# A helical minibinder on a putative transcriptional regulator

The surface this binder covers belongs to a putative transcriptional regulator from Alphaproteobacteria. Part of it is helical, with several arginines around a phenylalanine, a serine and a glutamate. The rest comes from two strands and the loop between them, which is rich in valine and proline.

Target sequence: MQFSPDVLNEKCGSRAVLSHVTSRWGALVLIALMDGTLRFSALRRRVGGVSERMLTQSLRLLEDDGLIERIAHQVVPPHVDYRLTPIGTDVARNVLALARCIESNLDTITRFQNARASA

The binder has 89 residues and meets this surface with three helices.

Starting binder sequence: SDSDDERRRRKMADYDRVFDRAERRFEARLRREGPSDELDDLFDLLAGALNALLDIINGDPRAAEIFRVFARRAGEFQDDLVAAYRAVT

Co-folded model of the target and the binder:
Amino acid sequence: MQFSPDVLNEKCGSRAVLSHVTSRWGALVLIALMDGTLRFSALRRRVGGVSERMLTQSLRLLEDDGLIERIAHQVVPPHVDYRLTPIGTDVARNVLALARCIESNLDTITRFQNARASA
Amino acid sequence: SDSDDERRRRKMADYDRVFDRAERRFEARLRREGPSDELDDLFDLLAGALNALLDIINGDPRAAEIFRVFARRAGEFQDDLVAAYRAVT
């Protein structure tokens, strides 16, 4: 008997948030923002390889989830900053831990990949 | 309603078209000139204006003023941004 969110249930709301967080660009945006508040152009450089459209889309999904905050500064010159919310920081720490786990096993993973490509 | 959904879809298509054109033009310029603080500032202005257009489509009442603040400083992209604004309003 379950009384809590269950991400394996297709109708659970946490499933949509998980998909945003684990998406190719969403995960990288969260990691990049752990270094602090960044403007859009700095995020694009840090993430690398992302198009402006995909970055904008990822940022809006994460903002709508409450994981990041967009701050439009209407000064001269104007700019937009992004930063993690407190919940977003908790999520980003876990995403980083996942990335580090993959990185620490990368030699083994690469050996498996090379063996399958040669078969 | 169905008519509201169709208007929103048309606005999104117009937004997508202008976003894609602006992105291609900026990336071509970045490839030619290489990175610089001036191009970073221009890119942030362009991204800010385009983000405000999306907010307008989504019904945010504050987005029009934000759009004007970013767009008027966007240099060579200003005409494209104004055309996009007209298309989504």

All structures and binding effects described here are predicted by computation; none is measured in a laboratory. Each design is compared with its parent, the best sequence up to that point. Target residues are always identified as such, and all others belong to the binder.

## The acidic start of helix 2 and the rim of helix 3

The first design carries D41->F, on helix 2, where the aspartate forms a salt bridge with target R39. The binder bearing this mutation is predicted to stick about as well as the parent. F41 gives up the bridge and rests against target P77. Elsewhere, I66 and V69 reach target A72 and Q74, while E23 loses a hydrogen bond to the backbone of target R53. Added packing may offset the lost polar contacts. The mutation is not kept.

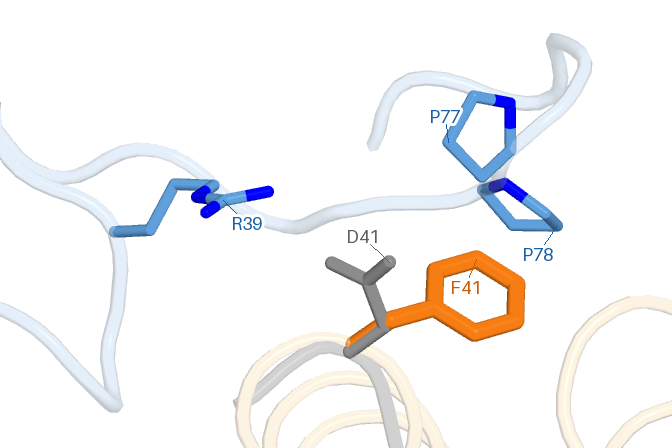
D41->F beside target R39, P77 and P78, with the old side chain in gray, the new one in orange and target residues in blue. Here and below, any dashes link polar atoms that lie close in one sampled model; the text follows the consensus of the predictions, so the two can differ.

Next door, D40->P replaces an aspartate that lies against target S41 and pairs with target R45. With the proline in place, the binder is computed to underperform the parent by a wide margin. No reliable bound arrangement emerges. Proline cannot pair with arginine and restricts the backbone, and either effect could contribute.

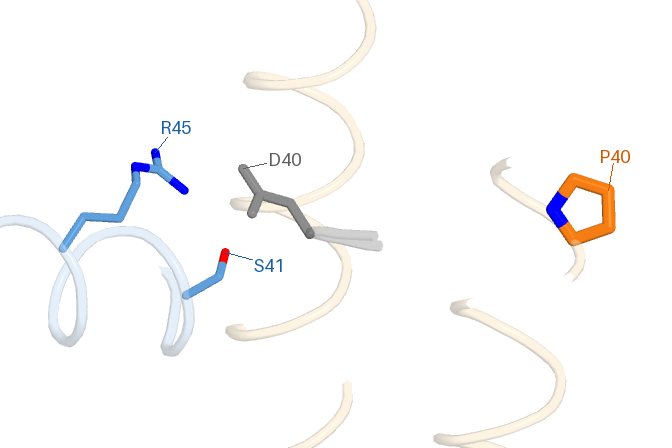
D40->P, superimposed on the parent's pose, with target S41 and R45.

On helix 3, I66->R changes a residue that has no consistent contact with the target. By the prediction, the mutation likely diminishes binding. The binder's placement becomes uncertain, so contacts offer no explanation, although a positive charge may be unwelcome near target R70.

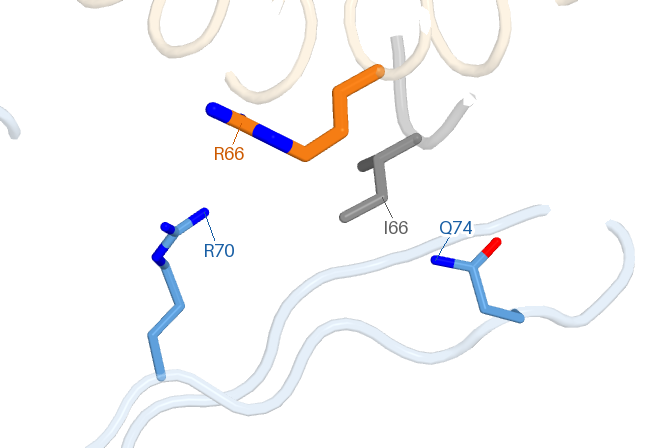
I66->R with target R70 and Q74.

## Polar contacts along helices 1 and 2

N51->K alters a helix 2 asparagine that hydrogen-bonds to target R60 and leans on target R70. The sequence containing the lysine is expected to bind more loosely than the parent. The complex cannot be modelled with confidence, but repulsion between lysine and the two arginines is a plausible cause.

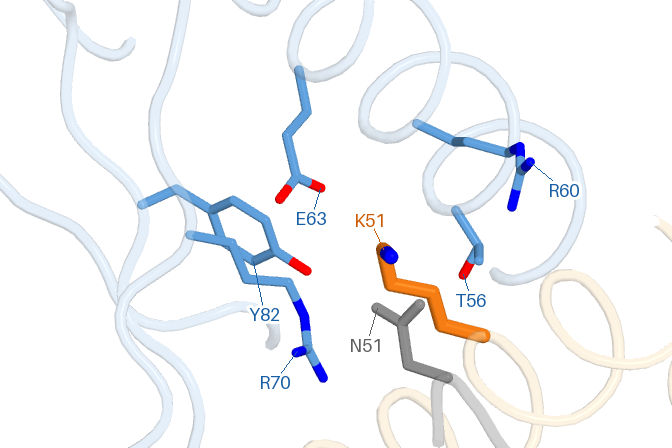
N51->K among target T56, R60, E63, R70 and Y82.

N51->P replaces the same partner of target R60 and R70. In the calculation, this variant performs far worse than the parent. It too lacks a dependable pose. Proline has neither the side-chain amide nor a backbone NH, so it probably disturbs the helix as well as removing a hydrogen bond.

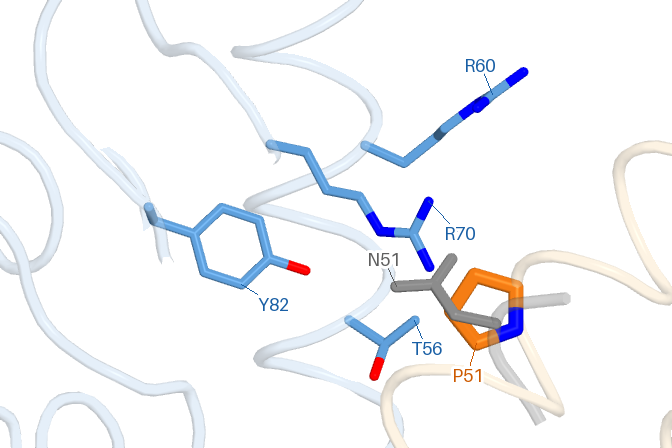
N51->P with target T56, R60, R70 and Y82.

On helix 1, D16->L changes a residue that holds target R53 through a salt bridge and a backbone hydrogen bond. The binder bearing the leucine is predicted to stick far less well than the parent. Its position on the target is unresolved. Leucine suits a helix, so the lost charge pairing is a likelier cause than a damaged fold, even though D20, which pairs with the same arginine in the parent, remains.

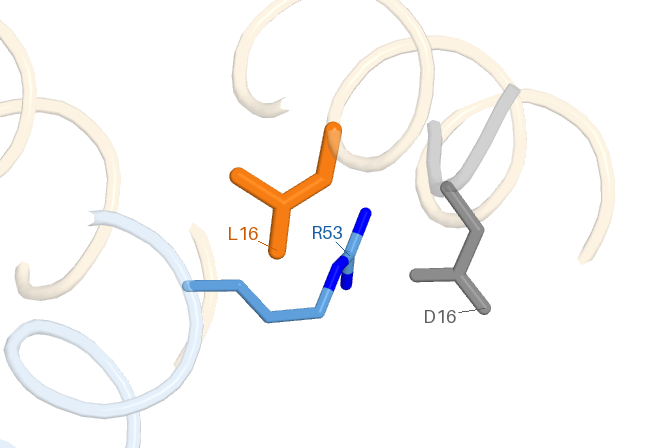
D16->L, overlaid on the parent's pose, with target R53.

D55->P, on helix 2, substitutes for an aspartate that bridges target R60 and R70. With this mutation in place, the modelled binder falls far short of the parent. No trustworthy complex is obtained. The loss of both salt bridges and strain in the helix are each plausible, and this design cannot separate them.

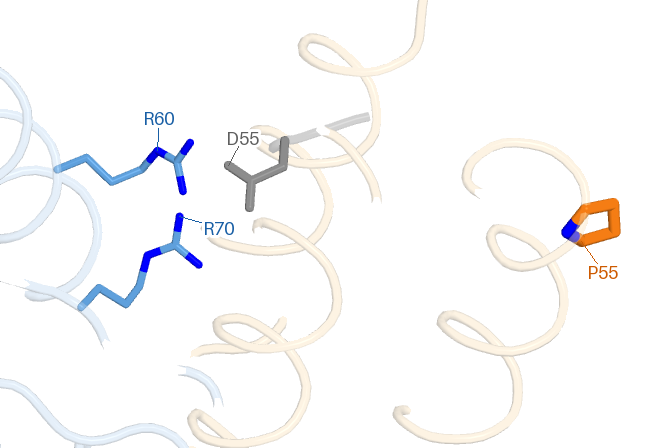
D55->P, placed in the parent's pose, with target R60 and R70.

D44->V changes a helix 2 aspartate that pairs with target R39 and hydrogen-bonds to both the backbone and side chain of target S41. According to the model, the mutation likely weakens binding greatly. The new contacts cannot be read reliably, but valine can make none of those side-chain interactions. The starting sequence remains the parent.

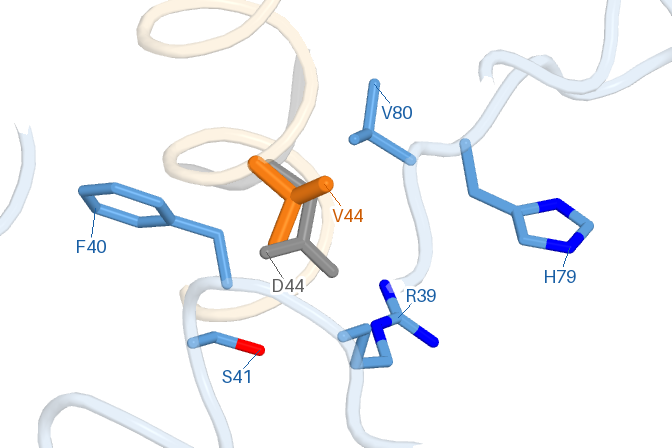
D44->V, superimposed on the parent's pose, with target R39, F40, S41, H79 and V80.

## Target F40 and the proline-rich loop

A47->I enlarges a helix 2 side chain that touches target F40. The sequence containing it is predicted to bind more tightly than the parent. I47 meets the same ring. Elsewhere, F19 gains contact with target T56 and I66 with target Q74, while F43 leaves target R44. The larger aliphatic group probably covers the phenylalanine more fully than a methyl can. This design becomes the parent.

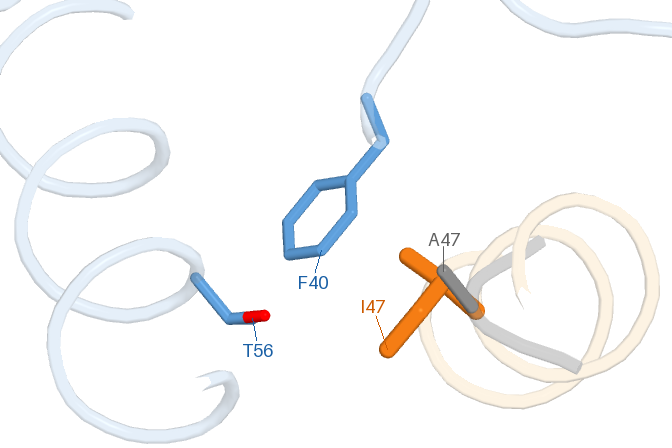
A47->I with target F40 and T56.

On helix 3, R73->Y replaces an arginine that, in this parent, rests on target P78. Against the target, the variant is computed to perform better than the parent. Y73 spreads across target V76, P77 and P78, although E27 stops packing against target E52. Aromatic faces associate well with proline rings, which may explain why tyrosine suits this nonpolar loop. Y73 is carried forward with I47.

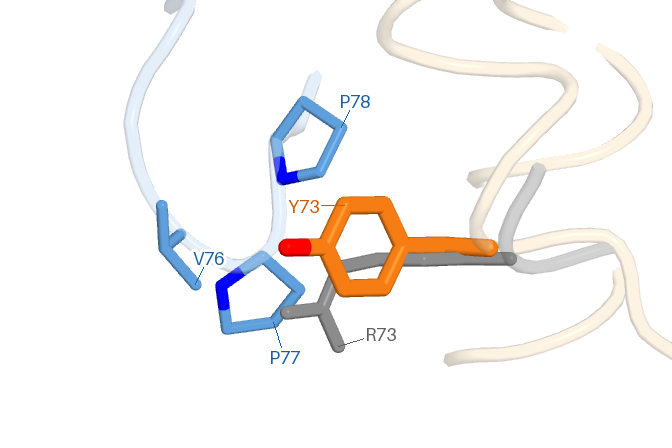
R73->Y with target V76, P77 and P78.

## Around target S41, Q74 and R60

D44->E lengthens by one methylene the acid that now lies against target R39 and hydrogen-bonds to the backbone and side chain of target S41. The binder bearing the glutamate is expected to stick much less well than the parent. E44 forms a salt bridge with target R39, touches target F40 and keeps the bond to the side chain of target S41, but loses the one to its backbone. Farther along, target R60 loses its hydrogen bond with N51 and its packing with L54. Together with the valine result, this suggests that position 44 depends on aspartate's exact reach, and that charge alone is insufficient.

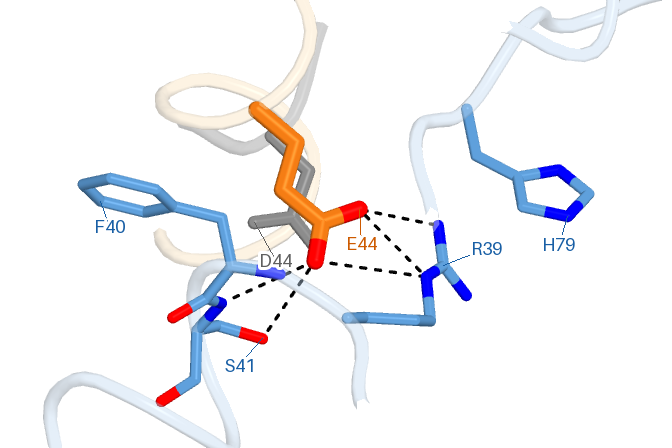
D44->E with target R39, F40, S41 and H79.

E65->N, on helix 3, changes a glutamate that only grazes target Q74. With the asparagine in place, the binder matches the parent in predicted binding. N65 makes a hydrogen bond to target Q74, but such a bond at the rim may be worth little more than the bonds to water it replaces. The parent is unchanged.

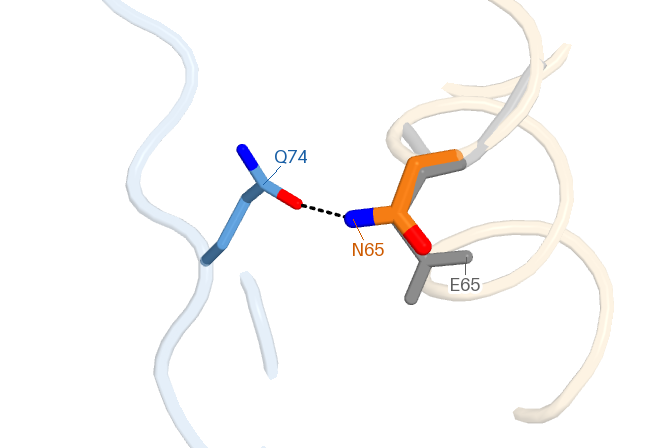
E65->N beside target Q74.

N51->I replaces an asparagine that now hydrogen-bonds to target R60 and Y82 and lies against target R70. The calculation indicates that the mutation likely reduces binding. I51 retains only the packing against target R70, and binder F70 loses touch with target A72. Since lysine and proline also fare poorly here, the site appears to prefer a small, neutral side chain that can hydrogen-bond. N51 stays.

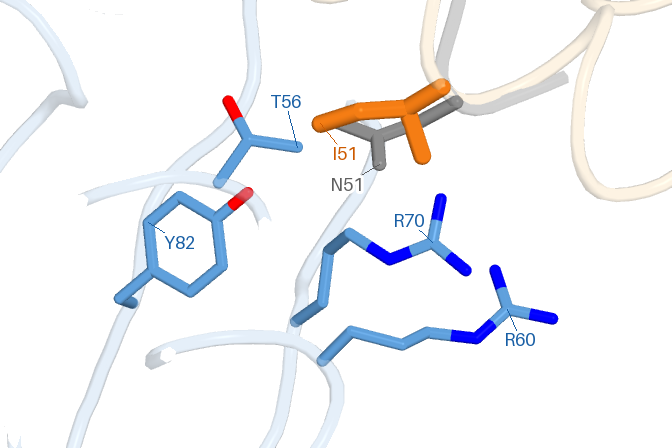
N51->I with target T56, R60, R70 and Y82.

## The binder's interface phenylalanines

On helix 1, F19->M exchanges a ring that lies across target E52, R53 and T56 for a flexible chain. The sequence containing methionine is modelled as binding far more loosely than the parent. M19 touches only target R53, and N51 loses a hydrogen bond to target R60. The broad, rigid ring probably braces this end of the interface in a way methionine cannot. F19 is retained.

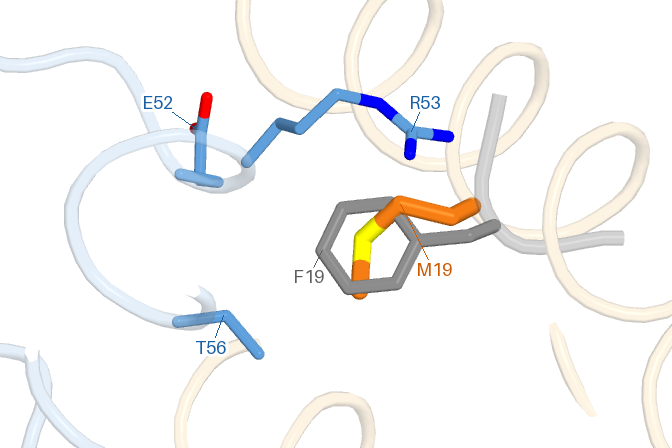
F19->M with target E52, R53 and T56.

On helix 3, F70->W enlarges a ring nestled among target A72, P78, H79 and V80. This variant's predicted performance is worse than the parent's. W70 keeps only target P78 and V80, while N51 loses hydrogen bonds to target R60 and Y82 and its packing against target R70. The indole may be too bulky for the site, displacing the neighbouring helix. The mutation is dropped.

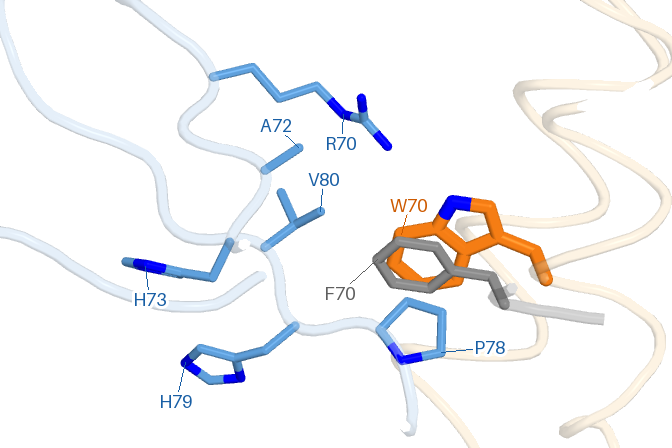
F70->W with target R70, A72, H73, P78, H79 and V80.

On helix 2, F43->L puts a smaller, aliphatic side chain where the ring contacts target F40 and E52. The binder bearing the leucine is predicted to stick far better than the parent. L43 keeps both partners and adds target S41, and E27 again packs against target E52. These modest changes do not fully explain so large a gain. Leucine may fit more comfortably beside I47, one turn away, but it is tested only with I47 present. The mutation is kept.

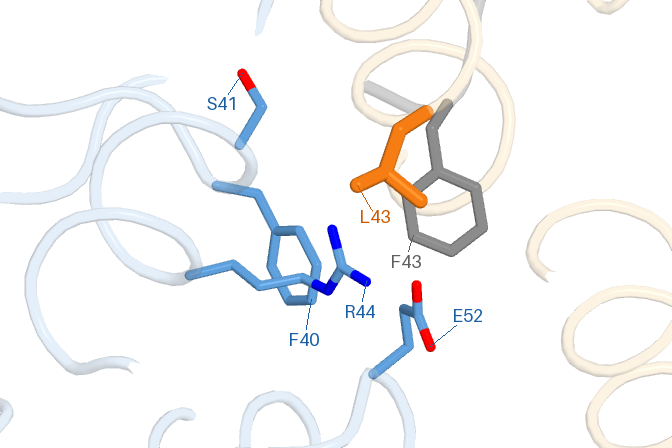
F43->L with target F40, S41, R44 and E52.

## The interface as a whole

The best design of the series is F43->L/A47->I/R73->Y. It is predicted to bind far better than the starting sequence, and its interface is modelled with confidence.

Final binder sequence: SDSDDERRRRKMADYDRVFDRAERRFEARLRREGPSDELDDLLDLLIGALNALLDIINGDPRAAEIFRVFARYAGEFQDDLVAAYRAVT

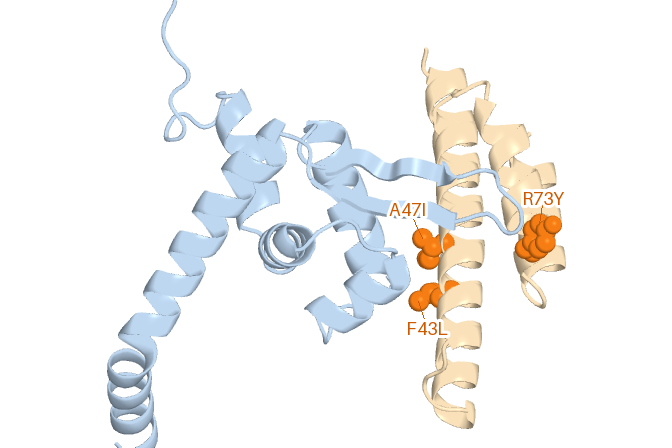
The final complex, with the target in pale blue, the binder in pale orange and the side chains changed by F43->L/A47->I/R73->Y as orange spheres.

The predictions favor a binder that meets this target's arginines with well-placed acids: D16 for target R53, D40 for target R45, and D55 for target R60 and R70, although the evidence at 40 and 55 comes only from proline replacements. They favor aspartate specifically at 44, against target R39 and S41, and asparagine at 51, among target R60, R70 and Y82. Positions 41 and 65 tolerate the changes tried, without benefit.

For packing, the predictions favor leucine at 43 and isoleucine at 47 against target F40, phenylalanine at 19 and 70, and tyrosine at 73 across the target's proline-rich loop. They disfavor proline at the contact positions tried in helix 2, positive charge at 51 or 66, and nonpolar replacements at 16, 44 or 51. They also disfavor glutamate at 44, methionine at 19 and tryptophan at 70, each of which preserves a side chain's general chemistry while changing its shape.